Nanobody mutations at the surface of a macrolide ABC transporter ATP-binding protein

The starting design is a nanobody that rests all three of its binding loops, CDR1, CDR2 and CDR3, on its target, a macrolide ABC transporter ATP-binding protein. Every structure and binding outcome here is computed, not measured.

Target sequence: MIELKGVKKIYQMDHVKVAALRGIDLKIEEGEYVAIMGPSGSGKSTLMHIIGCLDRPTEGLYIFRNTPVHELTEEKLAEIRRDRVGFVFQNFNLLPRITARENVELPMIYKGIKAKERHQRAVELLRKVGLGARVNHKPTELSGGERQRVAIARALANEPDIILADEPTGNLDTKTEEEILKIFDQLWDEGKTIIVVTHDPEVAAHAKRIIHIRDGKIVD

Starting nanobody: ELQLVESGGGLVQAGGSLTVSCAASGRISDYNDVGWSRQAPGKERELVAGILINGIIYEADSVKGRFTISRDNAKNTLYLQMNSLKPEDTAMYYCAAAFAGLGYALFGGVGAYWGQGTQVTVSG

Structure prediction before any mutation:
């Protein structure tokens, strides 16, 4: 599904180049549950952004389902993000002035799904994550755990090839974290491909494969 | 490759108004998400206004009711009308554009085209 060969990411900072990734070789198959672990500054968020097509490699090859992503235009990258990648962020990134249902509909609006269909699917997904009673609540009326459930439902909206989660429980207490991780476990049991970026070993323990990154390289 | 060039910044008195504009090198209508962010010295970049897919308007609470974003597709130009300016509005203002599926990319600045910015300074 995902193949990275010699992937580098170099940022220009004033008069200094910073190599956030220094040559990543990585292959992830469909149906895997993978954790990418590393300390702050290891390059794990940069790797997540490249995998999610939020950024592009400076050098190297990135193949996503036979598509050479490293060669794509920004327009084609946006299509992959829209159709094939579901994102879950530590800070949720929900629009605060629209409802939970409207947040879940947003990816479907970008895909051109008609209003009746996207409304029905958004309600279905919110029920799936345990928020059937809160579809019309705004994020400001929801707990952190409830906000992350909305974000997971949004990530599922366009039936993506991968669910890509960045510290998905980092702002949650232990009980709420366990509830969110059970949702990821259930999604994996349904055949979803899940990639979690984390520094927390207990979060990583839910994955079936753990990849360690340090100083812009995979270690071990 | 979309190039964005901001203009119209300057010095303005508190309580005043200012319009900044952003000229695009390509058709701005090809991008579903457009917006304005600002960055004050020592602070993180903040999205202050956006036009998202289907005309969904984003407005940051910090500028509630004072800023109006608009787009003129015929002129390939994005505008930010700023009214009732306060000294805390002093910042470098950047315009941004992103293709479909990138509404949340404007919040983080990743996956969007950005201009080089125009300085707005509000004196009290």
């Amino acid at each position: 599904m995902i193949e990275l060969k010699g992937v580098k990411k170099i940022y220009q900072m004033d008069h200094v180049k910073v190599a956030a990734l220094r040559g990543i070789d990585l292959k992830i198959e469909e149906g895997e549950y993978v954790a990418i672990m590393g300390p702050s500054g290891s390059g794990k968020s940069t790797l997540m952004h490249i995998i999610g097509c939020l950024d592009r490699p400076t050098e190297g090859l990135y193949i996503f389902r036979n598509t050479p992503v490293h060669e794509l235009t920004e327009e084609k990258l946006a299509e992959i993000r829209r159709d094939r990648v579901g994102f879950v962020f530590q800070n949720f990134n929900l629009l605060p002035r629209i409802t939970a249902r409207e947040n879940v509909e947003l990816p479907m609006i970008y895909k051109g799904i008609k209003a009746k269909e996207r409304h029905q699917r958004a309600v279905e997904l919110l029920r799936k994550v345990g928020l059937g009673a809160r579809v019309n609540h705004k994020p400001t009326e929801l707990s952190g755990g409830e906000r992350q459930r909305v974000a997971i439902a949004r990530a599922l909206a366009n039936e993506p090839d991968i669910i890509l989660a960045d510290e998905p429980t980092g702002n949650l207490d232990t009980k709420t974290e366990e509830e969110i991780l059970k949702i990821f476990d259930q999604l994996w049991d349904e055949g979803k491909t899940i990639i979690v970026v984390t520094h927390d070993p207990e979060v990583a323990a839910h994955a079936k494969r753990i990849i360690h990154i340090r100083d812009g390289k995979i270690v071990d | 490759e979309l190039q964005l060039v901001e203009s119209g910044g300057g010095l303005v008195q508190a309580g005043g108004s200012l319009t900044v504009s952003c000229a695009a090198s390509g058709r701005i209508s090809d991008y579903n998400d457009v917006g304005w962010s600002r960055q004050a010295p020592g602070k993180e970049r903040e999205l202050v206004a956006g036009i998202l897919i289907n005309g969904i308007i984003y407005e940051a609470d910090s500028v509630k009711g004072r800023f109006t974003i608009s787009r003129d597709n015929a002129k390939n130009t994005l505008y930010l009308q700023m009214n009732s300016l306060k000294p805390e509005d002093t910042a470098m203002y950047y315009c941004a554009a992103a293709f479909a599926g990138l509404g949340y990319a404007l919040f983080g600045g990743v996956g969007a085209y950005w201009g080089q910015g125009t300085q707005v300074t509000v004196s009290g």

Residues are numbered sequentially along each chain, not by an antibody scheme. In CDR1, Asn32 and Asp33 lie against target Tyr110, with Asp33 hydrogen-bonded to it. In CDR2, Ile53 meets target Ile109 and Tyr110, Leu52 and Tyr58 cover the target loop around Leu95, and Glu59 forms a salt bridge with target Arg97. CDR3 spreads from the target helix bearing Glu74 and Glu75 to the strand residues Phe87 and Phe89, and on to His49 and Leu54.

What does Tyr104→Lys in CDR3 do? Predicted binding is far weaker. The tyrosine lies against target Phe87 and Phe89, and with lysine the model cannot place the nanobody reliably. A charged, flexible chain probably suits this aromatic patch poorly. The start remains the working design.

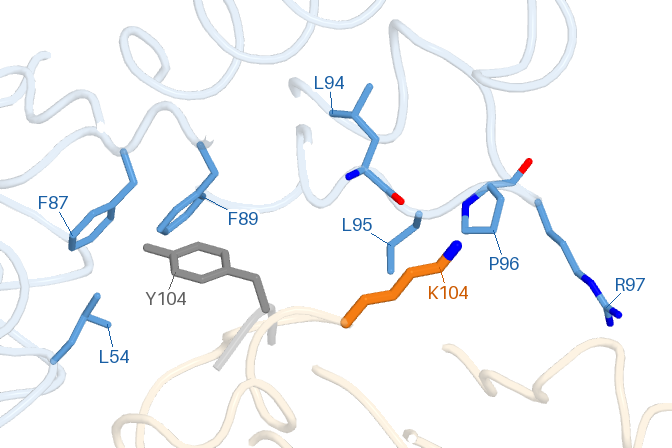
Tyr104→Lys is laid onto the earlier pose near target Phe87, Phe89 and Leu95, with the old side chain gray, the new one orange and target residues blue. In every panel, a dashed line is a polar contact in that particular model; the discussion ignores those that don't recur across predictions.

How does a candidate combining Leu52→Trp, Ile53→Phe, Tyr58→Trp and Gly103→Glu fare? It is less likely to bind, by the model, and is set aside. The original CDR2 residues cover target Leu95, Pro96, Ile109 and Tyr110, while Gly103 in CDR3 just grazes that tyrosine. No dependable pose emerges, so crowding and the added charge are only possible explanations.

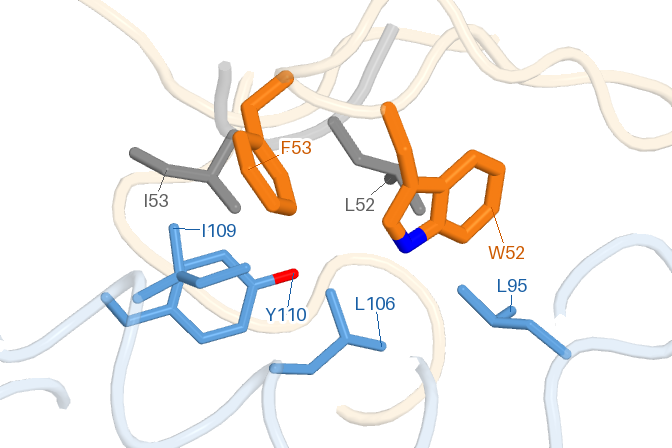
Ile53→Phe and Leu52→Trp appear with target Leu95, Leu106, Ile109 and Tyr110.

What about Ile53→Leu with Phe99→Ile? The pair is expected to hurt badly and is dropped. Ile53 sits on target Ile109 and Tyr110, and Phe99 in CDR3 on target Glu74 and Glu75; where their replacements sit is uncertain. Both mutations stay hydrophobic, suggesting that shape matters at one or both sites.

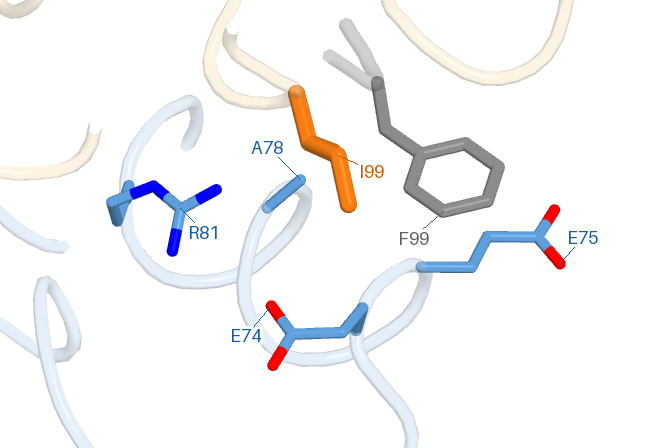
Phe99→Ile is shown beside target Glu74, Glu75, Ala78 and Arg81.

What follows from Leu52→Thr and Gly103→Arg? Modelled binding is much weaker, so the working design stands. Threonine offers less hydrophobic surface than leucine to target Leu95, and arginine adds bulk and charge where glycine skims target Tyr110. Either could be responsible, but there is no trustworthy pose to examine.

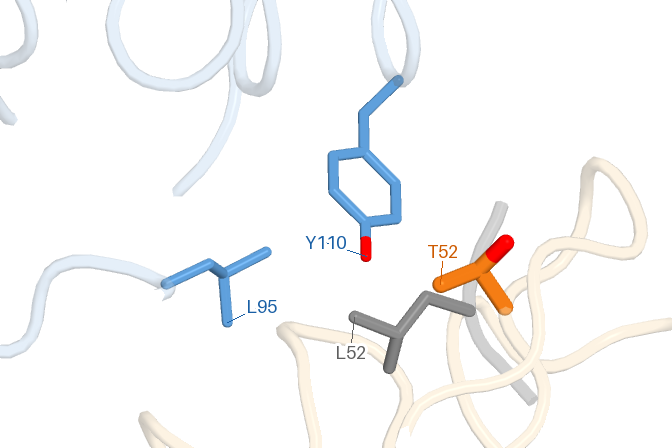
Leu52→Thr is laid onto the earlier pose beside target Leu95 and Tyr110.

How do Ile57→Leu in CDR2 and Leu102→Gly in CDR3 affect the design? Predicted binding is stronger, and this candidate becomes the working design. Position 57 has no consistent target contact with either side chain. Leu102 brushes target Arg81 and Tyr110, whereas glycine brushes Arg82, Pro107 and Tyr110. Binder Ala100 now settles on target Tyr110 and binder Val110 on target Asp55, although Asn32 loses target Tyr110 and Phe107 loses target Leu95. Removing the leucine may let CDR3 reseat itself, but neither mutation is tested alone.

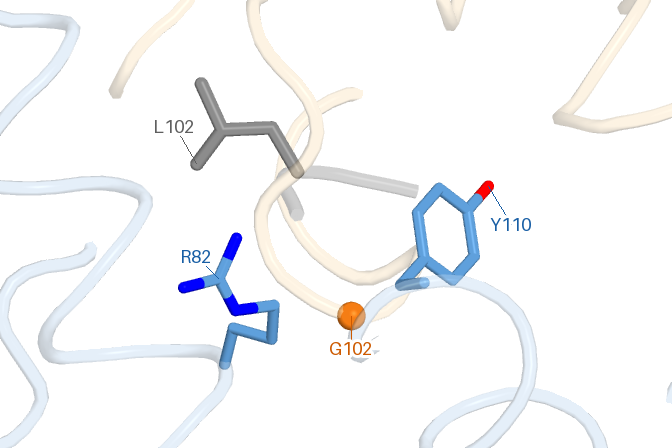
Leu102→Gly is shown near target Arg82 and Tyr110, with the old binder laid onto the new pose.

What does Ile53→Phe do by itself? The model finds this candidate far less likely to bind, and isoleucine stays. Its fit against target Ile109 and Tyr110 gives way to an uncertain pose. Every candidate replacing Ile53, whether with leucine or phenylalanine, has lost ground, which suggests that this helical surface prefers isoleucine's compact shape, branched close to the backbone.

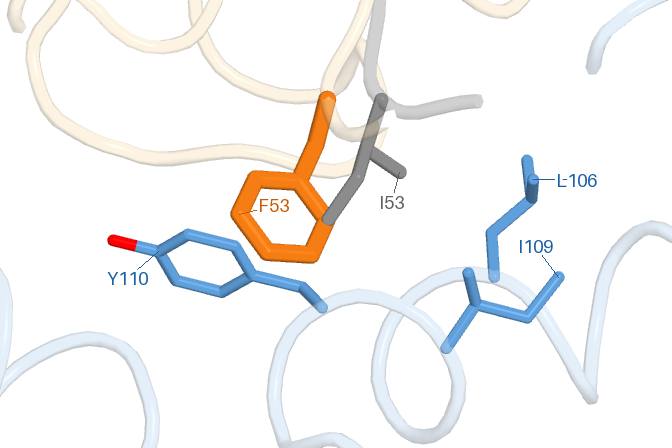
Ile53→Phe appears with target Leu106, Ile109 and Tyr110.

And Ala105→Arg in CDR3? It is expected to hurt severely and is not kept. Alanine lightly touches target Arg81, while the arginine candidate finds no reliable placement. A long, positive side chain here plausibly brings both crowding and repulsion.

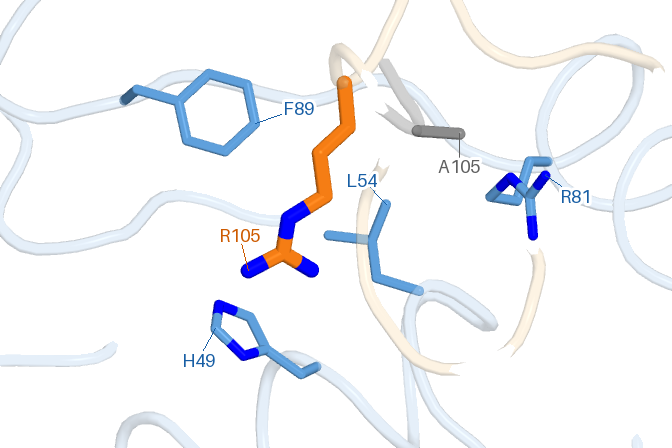
Ala105→Arg is laid onto the earlier pose among target His49, Leu54, Arg81 and Phe89.

What happens with Gly108→Glu, further along CDR3? Computed binding is stronger, and the mutation is carried forward. Glycine has no lasting contact, but glutamate hydrogen-bonds to target His49 and Asn93 and leans on Phe89. Binder Tyr104 also gains a hydrogen bond to target Arg154, and Asn32 returns to target Tyr110. These gains apparently outweigh having the negative charge of target Asp166 nearby.

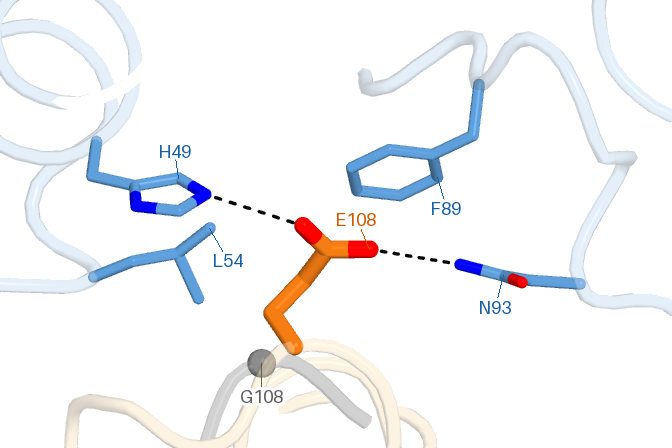
Gly108→Glu is shown with target His49, Leu54, Phe89 and Asn93.

How does Asp33→Ser with Gly102→Ala compare? Predicted binding is far weaker, and both are discarded. Serine preserves the hydrogen bond to target Tyr110 but loses aspartate's packing against it. Gly102 grazes target Leu106 and Tyr110, alanine only Leu106, and binder Ala100 also comes away from the tyrosine. A looser hold around that ring is a likely cause, though the two mutations cannot be separated.

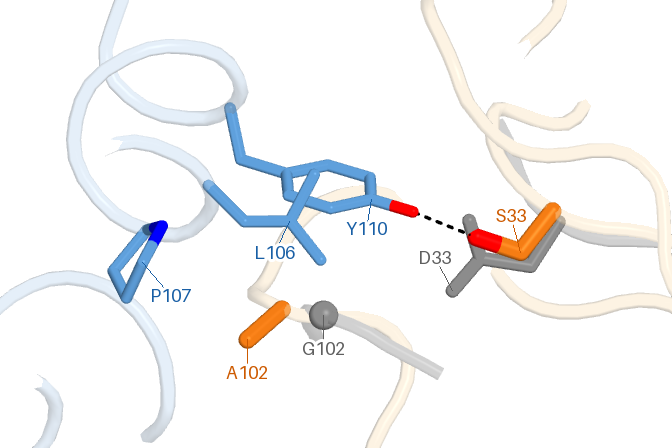
Gly102→Ala and Asp33→Ser appear beside target Leu106, Pro107 and Tyr110.

What is the effect of Ala100→Gly in CDR3? It is expected to help, and it joins the working design. Alanine rests on target Tyr110, whereas glycine only skims Ala78, Arg81 and Tyr110. These contacts do not explain the gain; extra backbone freedom is one possibility.

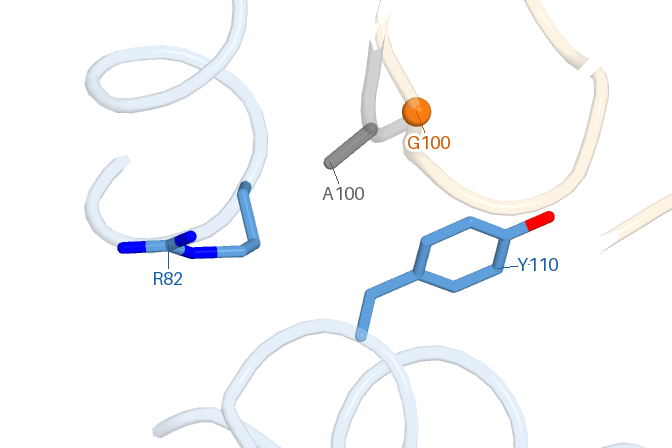
Ala100→Gly is shown near target Arg82 and Tyr110.

What comes of making Leu52→Phe, Gly101→Pro, Glu108→Ala and Gly111→Ala together? This candidate is more likely to bind, by the model, and becomes the working design. Phe52 keeps leucine's contact with target Leu95. Where Gly101 hardly reaches target Tyr110, proline nestles against Arg81, Arg82 and Tyr110. Ala108 rests on target His49, giving up glutamate's hydrogen bonds but also removing the charge near target Asp166. Ala111 loses glycine's backbone hydrogen bond to target Leu54.

Elsewhere in the binder, Phe99 gains target Ala78, Ala112 gains target Glu74, and Val110 leaves target His49. Proline's packing and rigidity offer an attractive explanation, but the improvement belongs to the whole set.

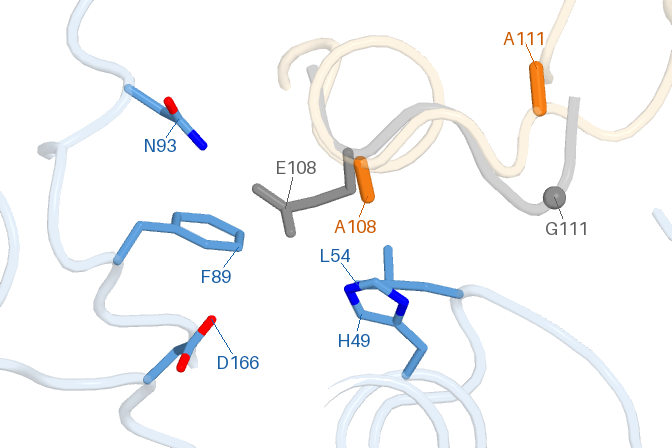
Glu108→Ala and Gly111→Ala appear with target His49, Leu54, Phe89, Asn93 and Asp166.

How do Pro101→Phe and Val110→Tyr, both in CDR3, fare? Modelled binding is weaker, and neither is retained. The binder's new tyrosine meets target Leu54 and Asp55 just as valine does. Phe101 keeps target Tyr110 but loses Arg81 and Arg82. Backbone hydrogen bonds present in the working design, from Gly100 to target Arg81 and from Gly102 to target Tyr110, also disappear, as does Phe99's contact with target Ala78. The loop may be changing shape without its proline.

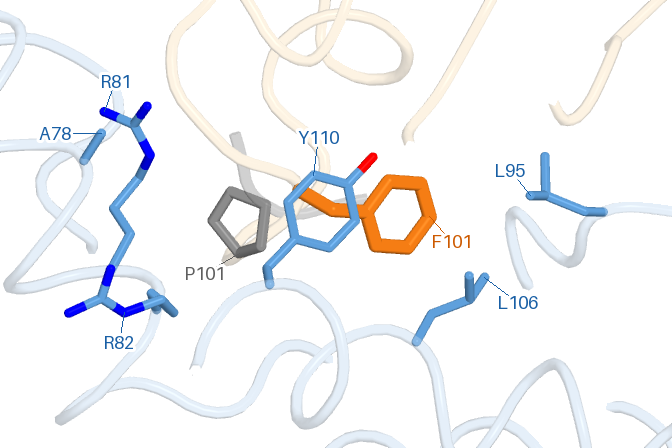
Pro101→Phe is shown among target Ala78, Arg81, Arg82 and Tyr110.

What if Phe99→Ile is paired with Tyr104→Met? The combination is expected to hurt, leaving the working design unchanged. Ile99 still lies on target Glu74, Glu75 and Ala78, and adds a backbone hydrogen bond to Arg81. Met104 reaches target Phe89 and Arg154 but lacks tyrosine's contact with Phe87 and its hydrogen bond to Arg154. Binder Ile56 gains target Leu95, while Gly100 and Gly102 lose their backbone bonds. As with lysine, the result fits a preference for tyrosine at 104, though Ile99 may contribute.

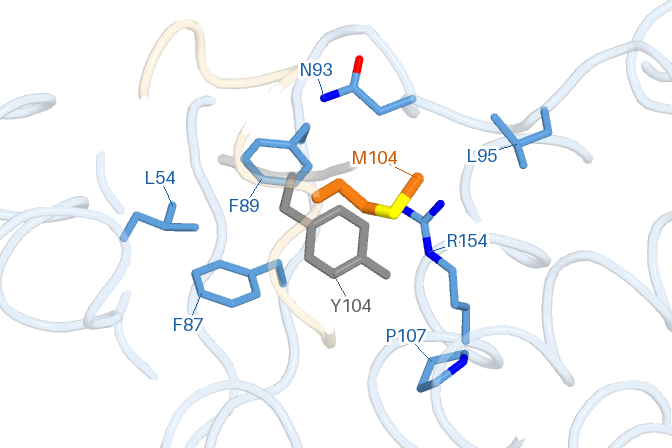
Tyr104→Met appears with target residues including Phe87, Phe89 and Arg154.

What does Pro101→Tyr do alone? Predicted binding is weaker, so proline stays. The new ring lies against target Arg81 and Arg82 but misses target Tyr110. Again Gly100 and Gly102 lose their backbone hydrogen bonds, and Phe99 loses target Ala78. The same losses with both aromatic replacements suggest that proline holds the neighbouring backbone in position.

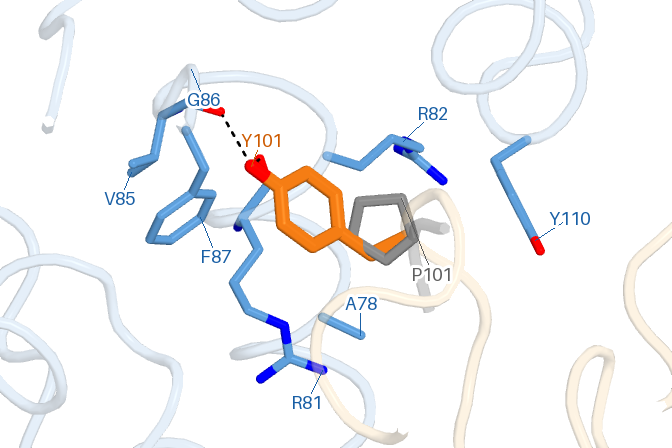
Pro101→Tyr is shown with target residues including Ala78, Arg81, Arg82 and Tyr110.

The best design overall carries Leu52→Phe, Ile57→Leu, Ala100→Gly, Gly101→Pro, Leu102→Gly, Gly108→Ala and Gly111→Ala. Its predicted binding is far stronger than the start's, and its interface is modelled with confidence.

Its sequence: ELQLVESGGGLVQAGGSLTVSCAASGRISDYNDVGWSRQAPGKERELVAGIFINGILYEADSVKGRFTISRDNAKNTLYLQMNSLKPEDTAMYYCAAAFGPGGYALFAGVAAYWGQGTQVTVSG

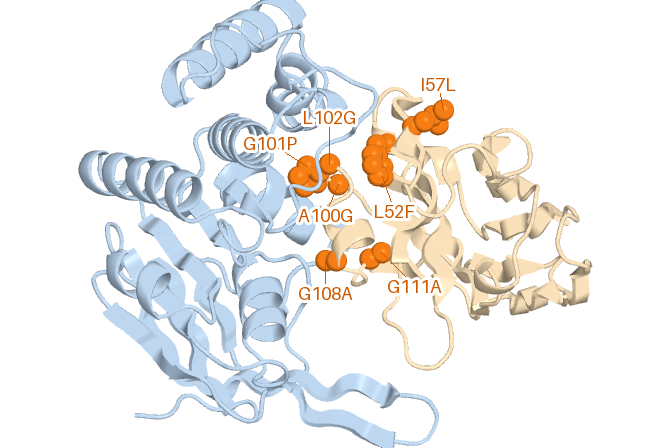
The whole final complex shows the target in pale blue and the binder in pale orange, with side chains that differ from the start as orange spheres.

For this target, the predictions favor a binder that surrounds target Tyr110 with Asn32, Asp33, a compact Ile53 and a Gly100, Pro101, Gly102 segment. In that segment, proline supplies packing and the glycine backbones hydrogen-bond to target Arg81 and Tyr110. They also favor tyrosine at 104, whose ring meets target Phe87 and Phe89 and which hydrogen-bonds to Arg154.

Around these, the binder's aromatic Phe52, Tyr58 and Phe107 cover target Leu95, acidic Glu59 pairs with target Arg97, Phe99 lies along the target's Glu74 helix, and Val110 rests on target Leu54 and Asp55. Position 108 accommodates glutamate or, alongside other mutations, alanine. The predictions argue against positive charge at 104 or 105 and aromatic rings at 53 or 101. Less certainly, since these changes come only in combinations, they discourage shortening Asp33, replacing Phe99 with isoleucine, and adding side chains at 102 or 103.